The target is a dinitrogenase iron-molybdenum cofactor biosynthesis domain-containing protein from Methanomicrobia.

Target sequence: MKICVTAAAGDLDARVHWEFGRSKYFVIVDPDTMAFEAVPNKNIIDETGRAFCIGHPEMLLDKEVDLVISGNIGPNIFYMLHAAGVDIATVTTGTVKEAIELYKSGGLSIIGATMPRRVKEEILMLDTRAKSLRQELEQIEKRLGELRK

Starting minibinder: QRRYASFFEEGDPNGHIAAFALRQKIASGSYRYSFLLVRRNPDNPDLYTVLRITLANGRYRQSTETLTREETERAVERFLAQ

Predicted structure:
Amino acid sequence: MKICVTAAAGDLDARVHWEFGRSKYFVIVDPDTMAFEAVPNKNIIDETGRAFCIGHPEMLLDKEVDLVISGNIGPNIFYMLHAAGVDIATVTTGTVKEAIELYKSGGLSIIGATMPRRVKEEILMLDTRAKSLRQELEQIEKRLGELRK
Amino acid sequence: QRRYASFFEEGDPNGHIAAFALRQKIASGSYRYSFLLVRRNPDNPDLYTVLRITLANGRYRQSTETLTREETERAVERFLAQ
Repeated sequence: MKICVTAAAGDLDARVHWEFGRSKYFVIVDPDTMAFEAVPNKNIIDETGRAFCIGHPEMLLDKEVDLVISGNIGPNIFYMLHAAGVDIATVTTGTVKEAIELYKSGGLSIIGATMPRRVKEEILMLDTRAKSLRQELEQIEKRLGELRK
Repeated sequence: QRRYASFFEEGDPNGHIAAFALRQKIASGSYRYSFLLVRRNPDNPDLYTVLRITLANGRYRQSTETLTREETERAVERFLAQ
């Protein structure tokens, strides 16, 4: 399991940052071992050359992060992470380590599913596929009904 | 390619109805992430705000369209067919 905590510095004793997009570091922690990796936050550049303070969502997705613990997250980033199967919890105080301990104790309100990301992804894909196939079947049946008149 | 879909319950504070995500491998160890976010238009309940986002190679692209229900359904179908 990989938990990303947005932080003011690149270690477990760093303060959790109150805003996702302007965090200095993403601290990615294995909650079982407390091994961690610190990734500096880079601004994302749009096609016009403007820098966006939206955090580093591509990096989180590439590293297959399962849970983000952060302060405020903007609505577009929130829904992108949720759509990608990433669980989200909000914490505005304390250290990275304290946020992880709060998670382990069950003290965080988590938005998202508790199942593994891979399983959640497959369920959503299969549900979407099934809905599409039912719609196609309905269209075929309507057309056959028309031709048989 | 991997596809994701999330549907939101009525009463979502931002009016979101559905979110779709697609991951496409573009090279060894490199991915493009595409998103389609659908919400009810706040000014016209017969219309939808459709937000597209692409993340690749450290770049962020977005666009927004105001679409009818039928146009939105076709946009979702095209997105999922990629």

Every structure and binding outcome here comes from prediction, and nothing was measured experimentally.

## Mutant 1: L51V+Y60E

The predicted effect of L51V+Y60E was strongly negative. In the starting binder, the first parent, strand residue L51 grazed target N76, while Y60 on the fifth strand lay against target I44 and I54. The mutant could not be placed reliably. A carboxylate beside two isoleucines may have been costly, but the shorter valine could also have contributed.

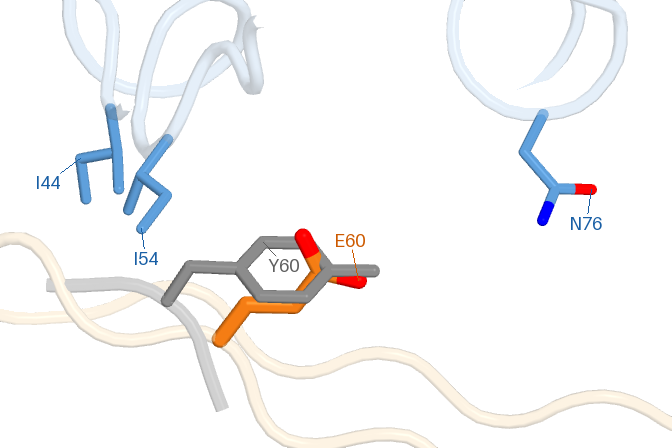
Y60E near target I44, I54 and N76, with the old side chain in gray, the new one in orange and target residues in blue. Only one of the repeated predictions is pictured each time, with dashes for its possible hydrogen bonds; the text follows the consensus of the predictions, so the two can differ.

## Mutant 2: A5L+F35Y

A5L+F35Y also had a large negative predicted effect. Binder A5 had only brushed target L124, whereas F35, on the third strand, rested on target M80. No dependable complex emerged. Tyrosine may have fitted that nonpolar contact poorly, though its effect could not be separated from the added bulk at position 5.

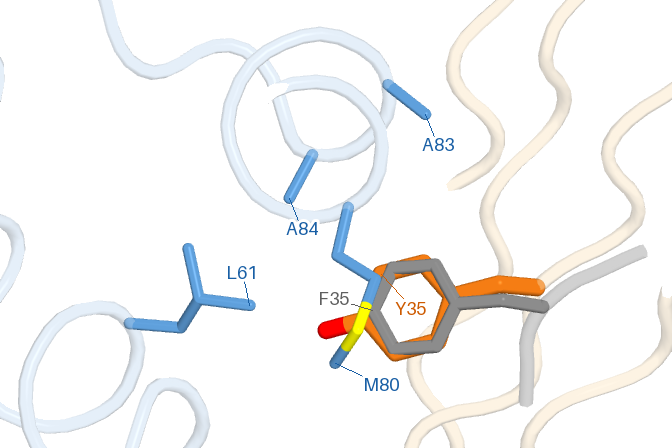
F35Y with target L61, M80, A83 and A84.

## Mutant 3: Y33H+I53L

For Y33H+I53L, the predicted effect was negative. Binder Y33, also on the third strand, had nestled against target E58, L61 and D62, hydrogen bonding to D62 and to the backbone of L61 and D62. Binder I53 had contacted target M80. The mutant's placement was uncertain. Histidine probably lacked the reach to reproduce the tyrosine's bonds, but the reshaped side chain at 53 may have mattered too.

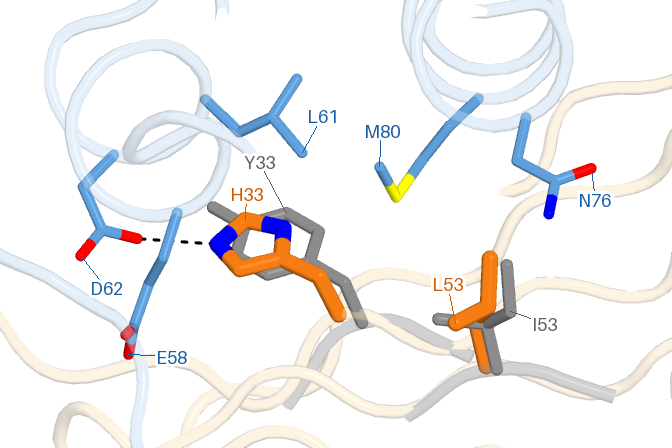
Y33H+I53L with target E58, L61, D62, N76 and M80.

## Mutant 4: A56I+Y60W

A56I+Y60W gave a negative predicted effect. Binder position 56 only skimmed target E58, before and after. W60 kept the contacts with target I44 and I54, reached I77 and M80, and formed a backbone hydrogen bond with target I45. The binder moved, and its R2 gained a salt bridge to target E64. The added contacts brought no net benefit, perhaps because the bulkier residues forced a less favorable seating.

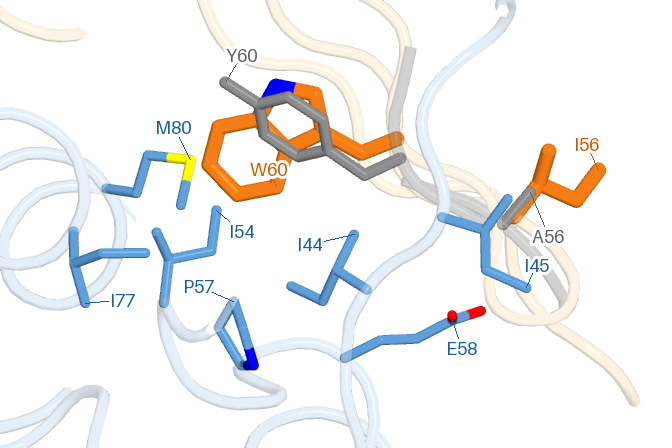
A56I+Y60W with target I44, I45, I54, P57, E58, I77 and M80.

## Mutant 5: Y33M

On its own, Y33M was strongly negative in its predicted effect. The tyrosine's packing and hydrogen bonds around target E58, L61 and D62 gave way to a complex that could not be modelled with confidence. Methionine has neither a ring nor a hydroxyl, so hydrophobic length alone appeared insufficient at this partly acidic site.

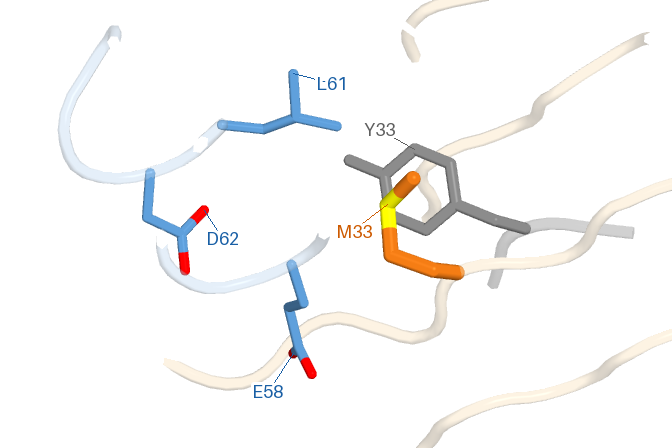
Y33M beside target E58, L61 and D62.

## Mutant 6: F35V

The single mutation F35V had a sharply negative predicted effect. With valine replacing the binder ring that had met target M80, there was no reliable binding arrangement. Valine suits a strand and is nonpolar, so the likelier problem was lost size and shape.

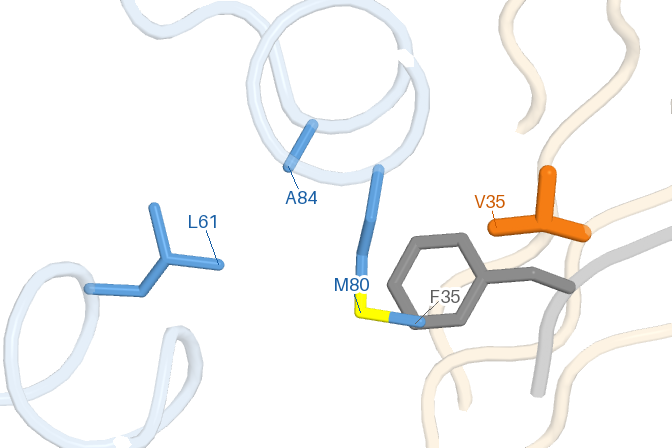
F35V beside target L61, M80 and A84.

## Mutant 7: Y4R+F7L

The predicted effect of Y4R+F7L was positive, and this mutant became the parent. Both positions are on the binder's first strand. Y4 had leaned on target E121, whereas R4 lay against target A83 and A84, plausibly using the aliphatic part of its side chain. F7 had lacked a consistent partner, and L7 just reached target R117. Either mutation, or both, could have produced the gain.

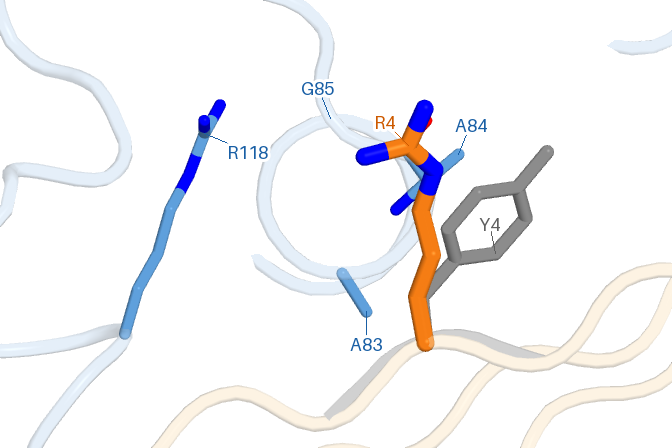
Y4R with target A83, A84, G85 and R118, the earlier binder superposed on the new pose.

## Mutant 8: Y33V

With Y33V, the predicted effect was heavily negative. Binder Y33 still made its contacts with target E58, L61 and D62 in the new parent, but the valine mutant found no convincing position. A short side chain without a hydrogen-bonding group presumably could replace neither the ring nor the hydroxyl.

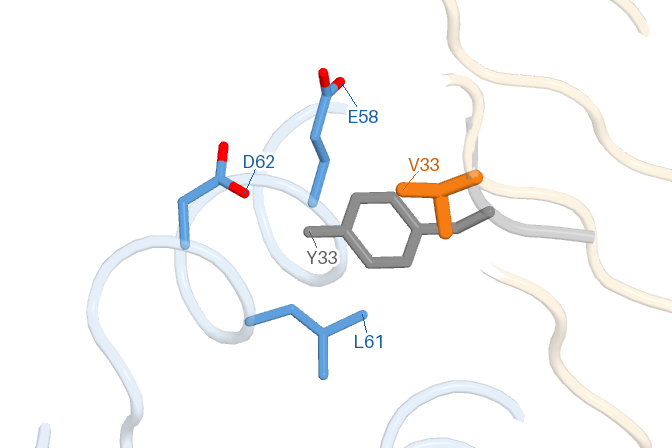
Y33V near target E58, L61 and D62.

## Mutant 9: R23V

R23V produced a large negative predicted effect. Binder R23, on the second strand, had made only glancing contact with target E64, yet the mutant could not be confidently positioned. That contact hardly explains the loss. Arginine may have complemented the nearby acidic surface or supported the binder's own fold.

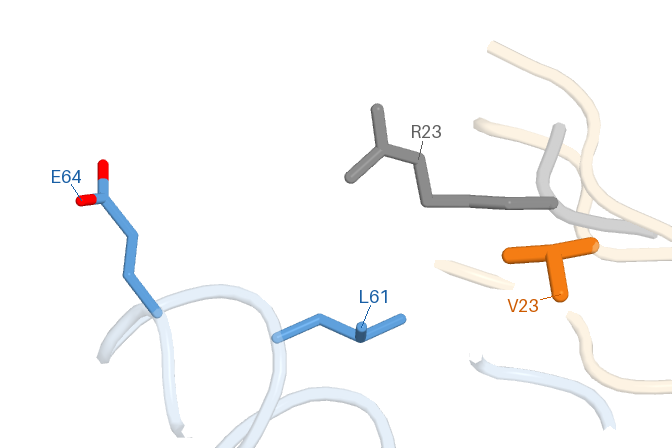
R23V with target L61 and E64.

## Mutant 10: E9L+F35M

The predicted effect was again strongly negative for E9L+F35M. Binder loop residue E9 had been at the fringe of target K120, and F35 had sat against target M80. The mutant yielded no trustworthy complex. Flexible methionine may have been a poor substitute for a flat ring, consistent with the other replacements at 35, although losing the charge at 9 could have added to the damage.

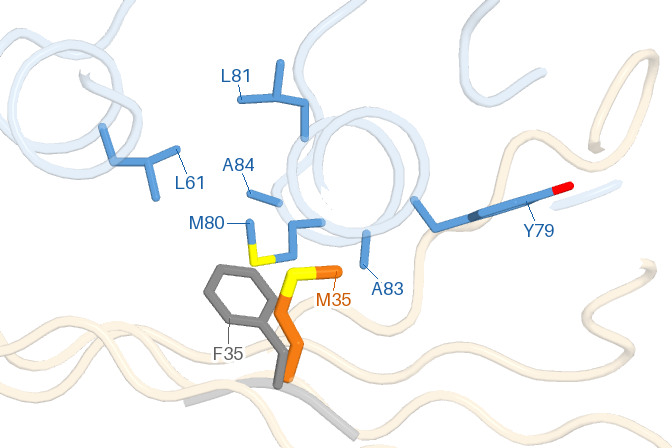
F35M superposed on the parent's pose, with target L61, Y79, M80, L81, A83 and A84.

## Mutant 11: E73I

E73I had an essentially neutral predicted effect, so the parent was kept. Neither side chain at this position on the binder's helix engaged the target consistently. The binder settled differently, bringing its F35 against target A84 and its L55 against target M80, without a clear benefit.

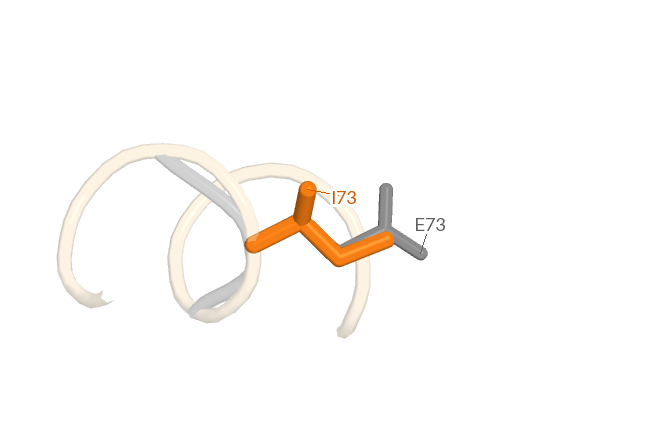
E73I with the earlier binder superposed on the new pose, and no target residue near enough to draw.

## Mutant 12: E77R

The predicted effect of E77R was negligible, and it was not retained. This position on the binder's helix had no persistent target partner with either charge, which probably explains the tolerance. Elsewhere, binder L55 again picked up target M80.

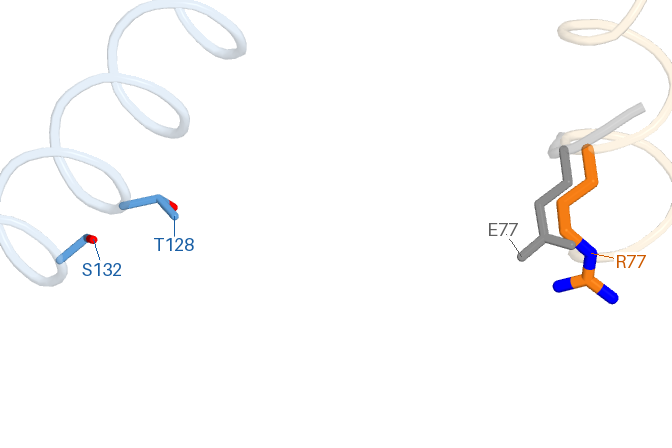
E77R with target T128 and S132.

## Mutant 13: Y60A

Y60A had a positive predicted effect and became the parent, with R4 and L7 retained. Binder Y60 had been resting on target F52 and I54, while A60 only grazed I54 and G55. The binder repositioned, and its A21, I53 and L55 gained contacts with target A84, I54 and M80, respectively. Removing the ring seems to have let the sheet sit better against the target. This fitted the poor result with tryptophan, and suggested that the glutamate mutant had suffered from something other than loss of the ring.

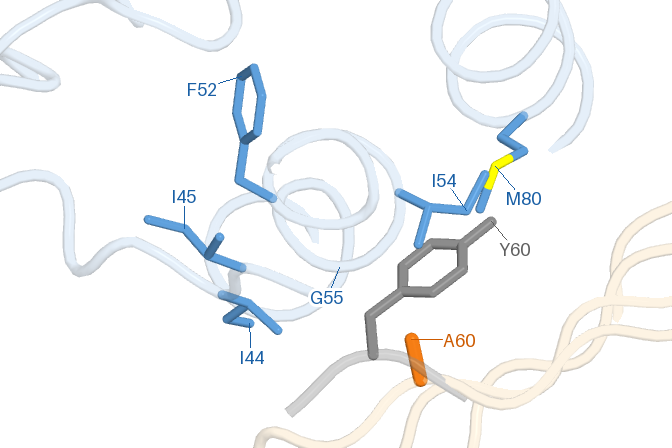
Y60A with target I44, I45, F52, I54, G55 and M80.

## Mutant 14: R4Y+D12A

For R4Y+D12A, the predicted effect was about neutral, and the parent stood. Binder R4 had contacted target A83, A84 and G85, and the restored tyrosine still met both alanines. In the binder's loop, D12A exchanged a hydrogen bond to target Y79 for a light touch. Unless the mutations offset each other, neither the arginine nor that bond was essential.

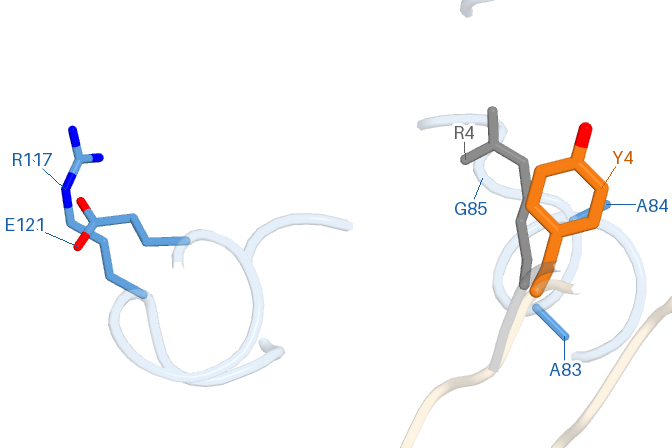
R4Y with target A83, A84, G85, R117 and E121.

## Mutant 15: S6A+D12A

S6A+D12A had little predicted effect either way and was not carried forward. On the binder's first strand, A6 sat more fully against target H82 and A83 than serine had. A12 again lost the hydrogen bond to target Y79, while the binder moved and its H16 bonded to target N76. Small gains and losses may have cancelled.

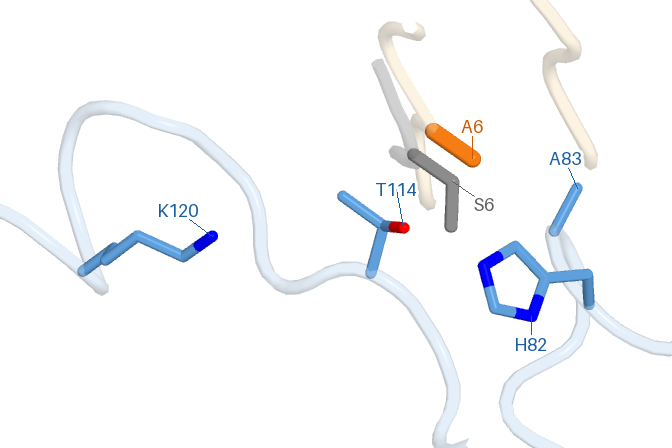
S6A with target H82, A83, T114 and K120.

## Mutant 16: F8I+D12S

The predicted effect of F8I+D12S was close to nil, leaving the parent in place. Binder I8 contacted target Y79 as F8 had, suggesting that a nonaromatic hydrophobe could serve there. S12 only brushed Y79, without the aspartate's hydrogen bond. Binder L51 and A60 gained contacts with target N76 and F52, respectively.

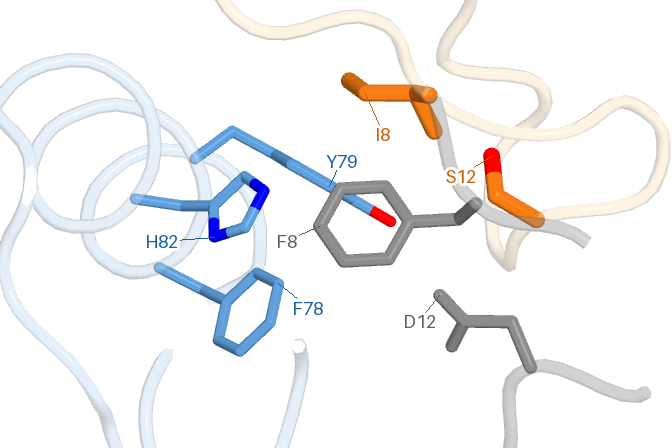
F8I+D12S with target F78, Y79 and H82.

## The resulting design

The best design was mutant 13, carrying Y4R+F7L+Y60A. Its predicted binding was far better than the starting design's, and its interface was modelled with confidence.

Final sequence: QRRRASLFEEGDPNGHIAAFALRQKIASGSYRYSFLLVRRNPDNPDLYTVLRITLANGRARQSTETLTREETERAVERFLAQ

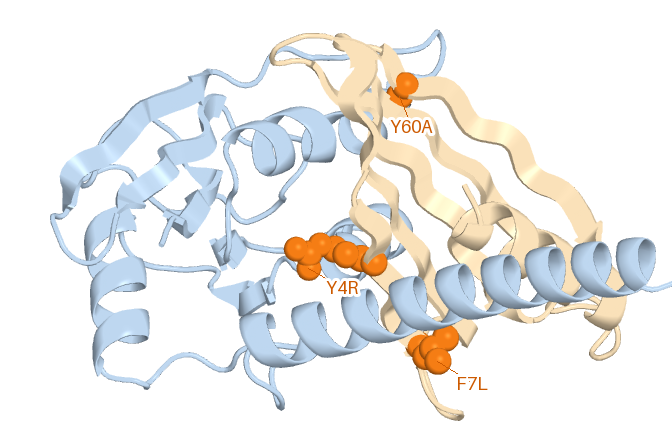
The whole final complex, with the target in pale blue, the binder in pale orange and side chains that differ from the start as orange spheres.

## What the target wants

The predictions favored a binder sheet laid across the target's helical surface around I54–D62 and P75–A84. The clearest preferences were for binder Y33, combining ring packing with hydrogen bonds at target D62, and binder F35, against target M80. Every mutant that altered either fared worse. Binder L37, I53 and L55 added nonpolar contacts around M80, and the backbone of binder N57 and G58 bonded to target E58. Binder R23 was also worth keeping, for reasons its contacts left unclear.

At binder position 60, the predictions favored small alanine over tyrosine, while mutants carrying tryptophan or glutamate did poorly, each alongside another mutation. Position 4 accommodated arginine or tyrosine against target A83 and A84, with leucine at 7.

Target Y79 was surrounded by binder F8, D12, N14, H16, A19 and L37. There the models tolerated isoleucine at 8 and loss of the D12 hydrogen bond, and the charge changes at helix positions 73 and 77 mattered little. Overall, the predictions favored preserving the rings at 33 and 35, avoiding bulk or negative charge at 60, and judging a mutation by how the whole binder sat, since added contacts alone did not ensure a gain.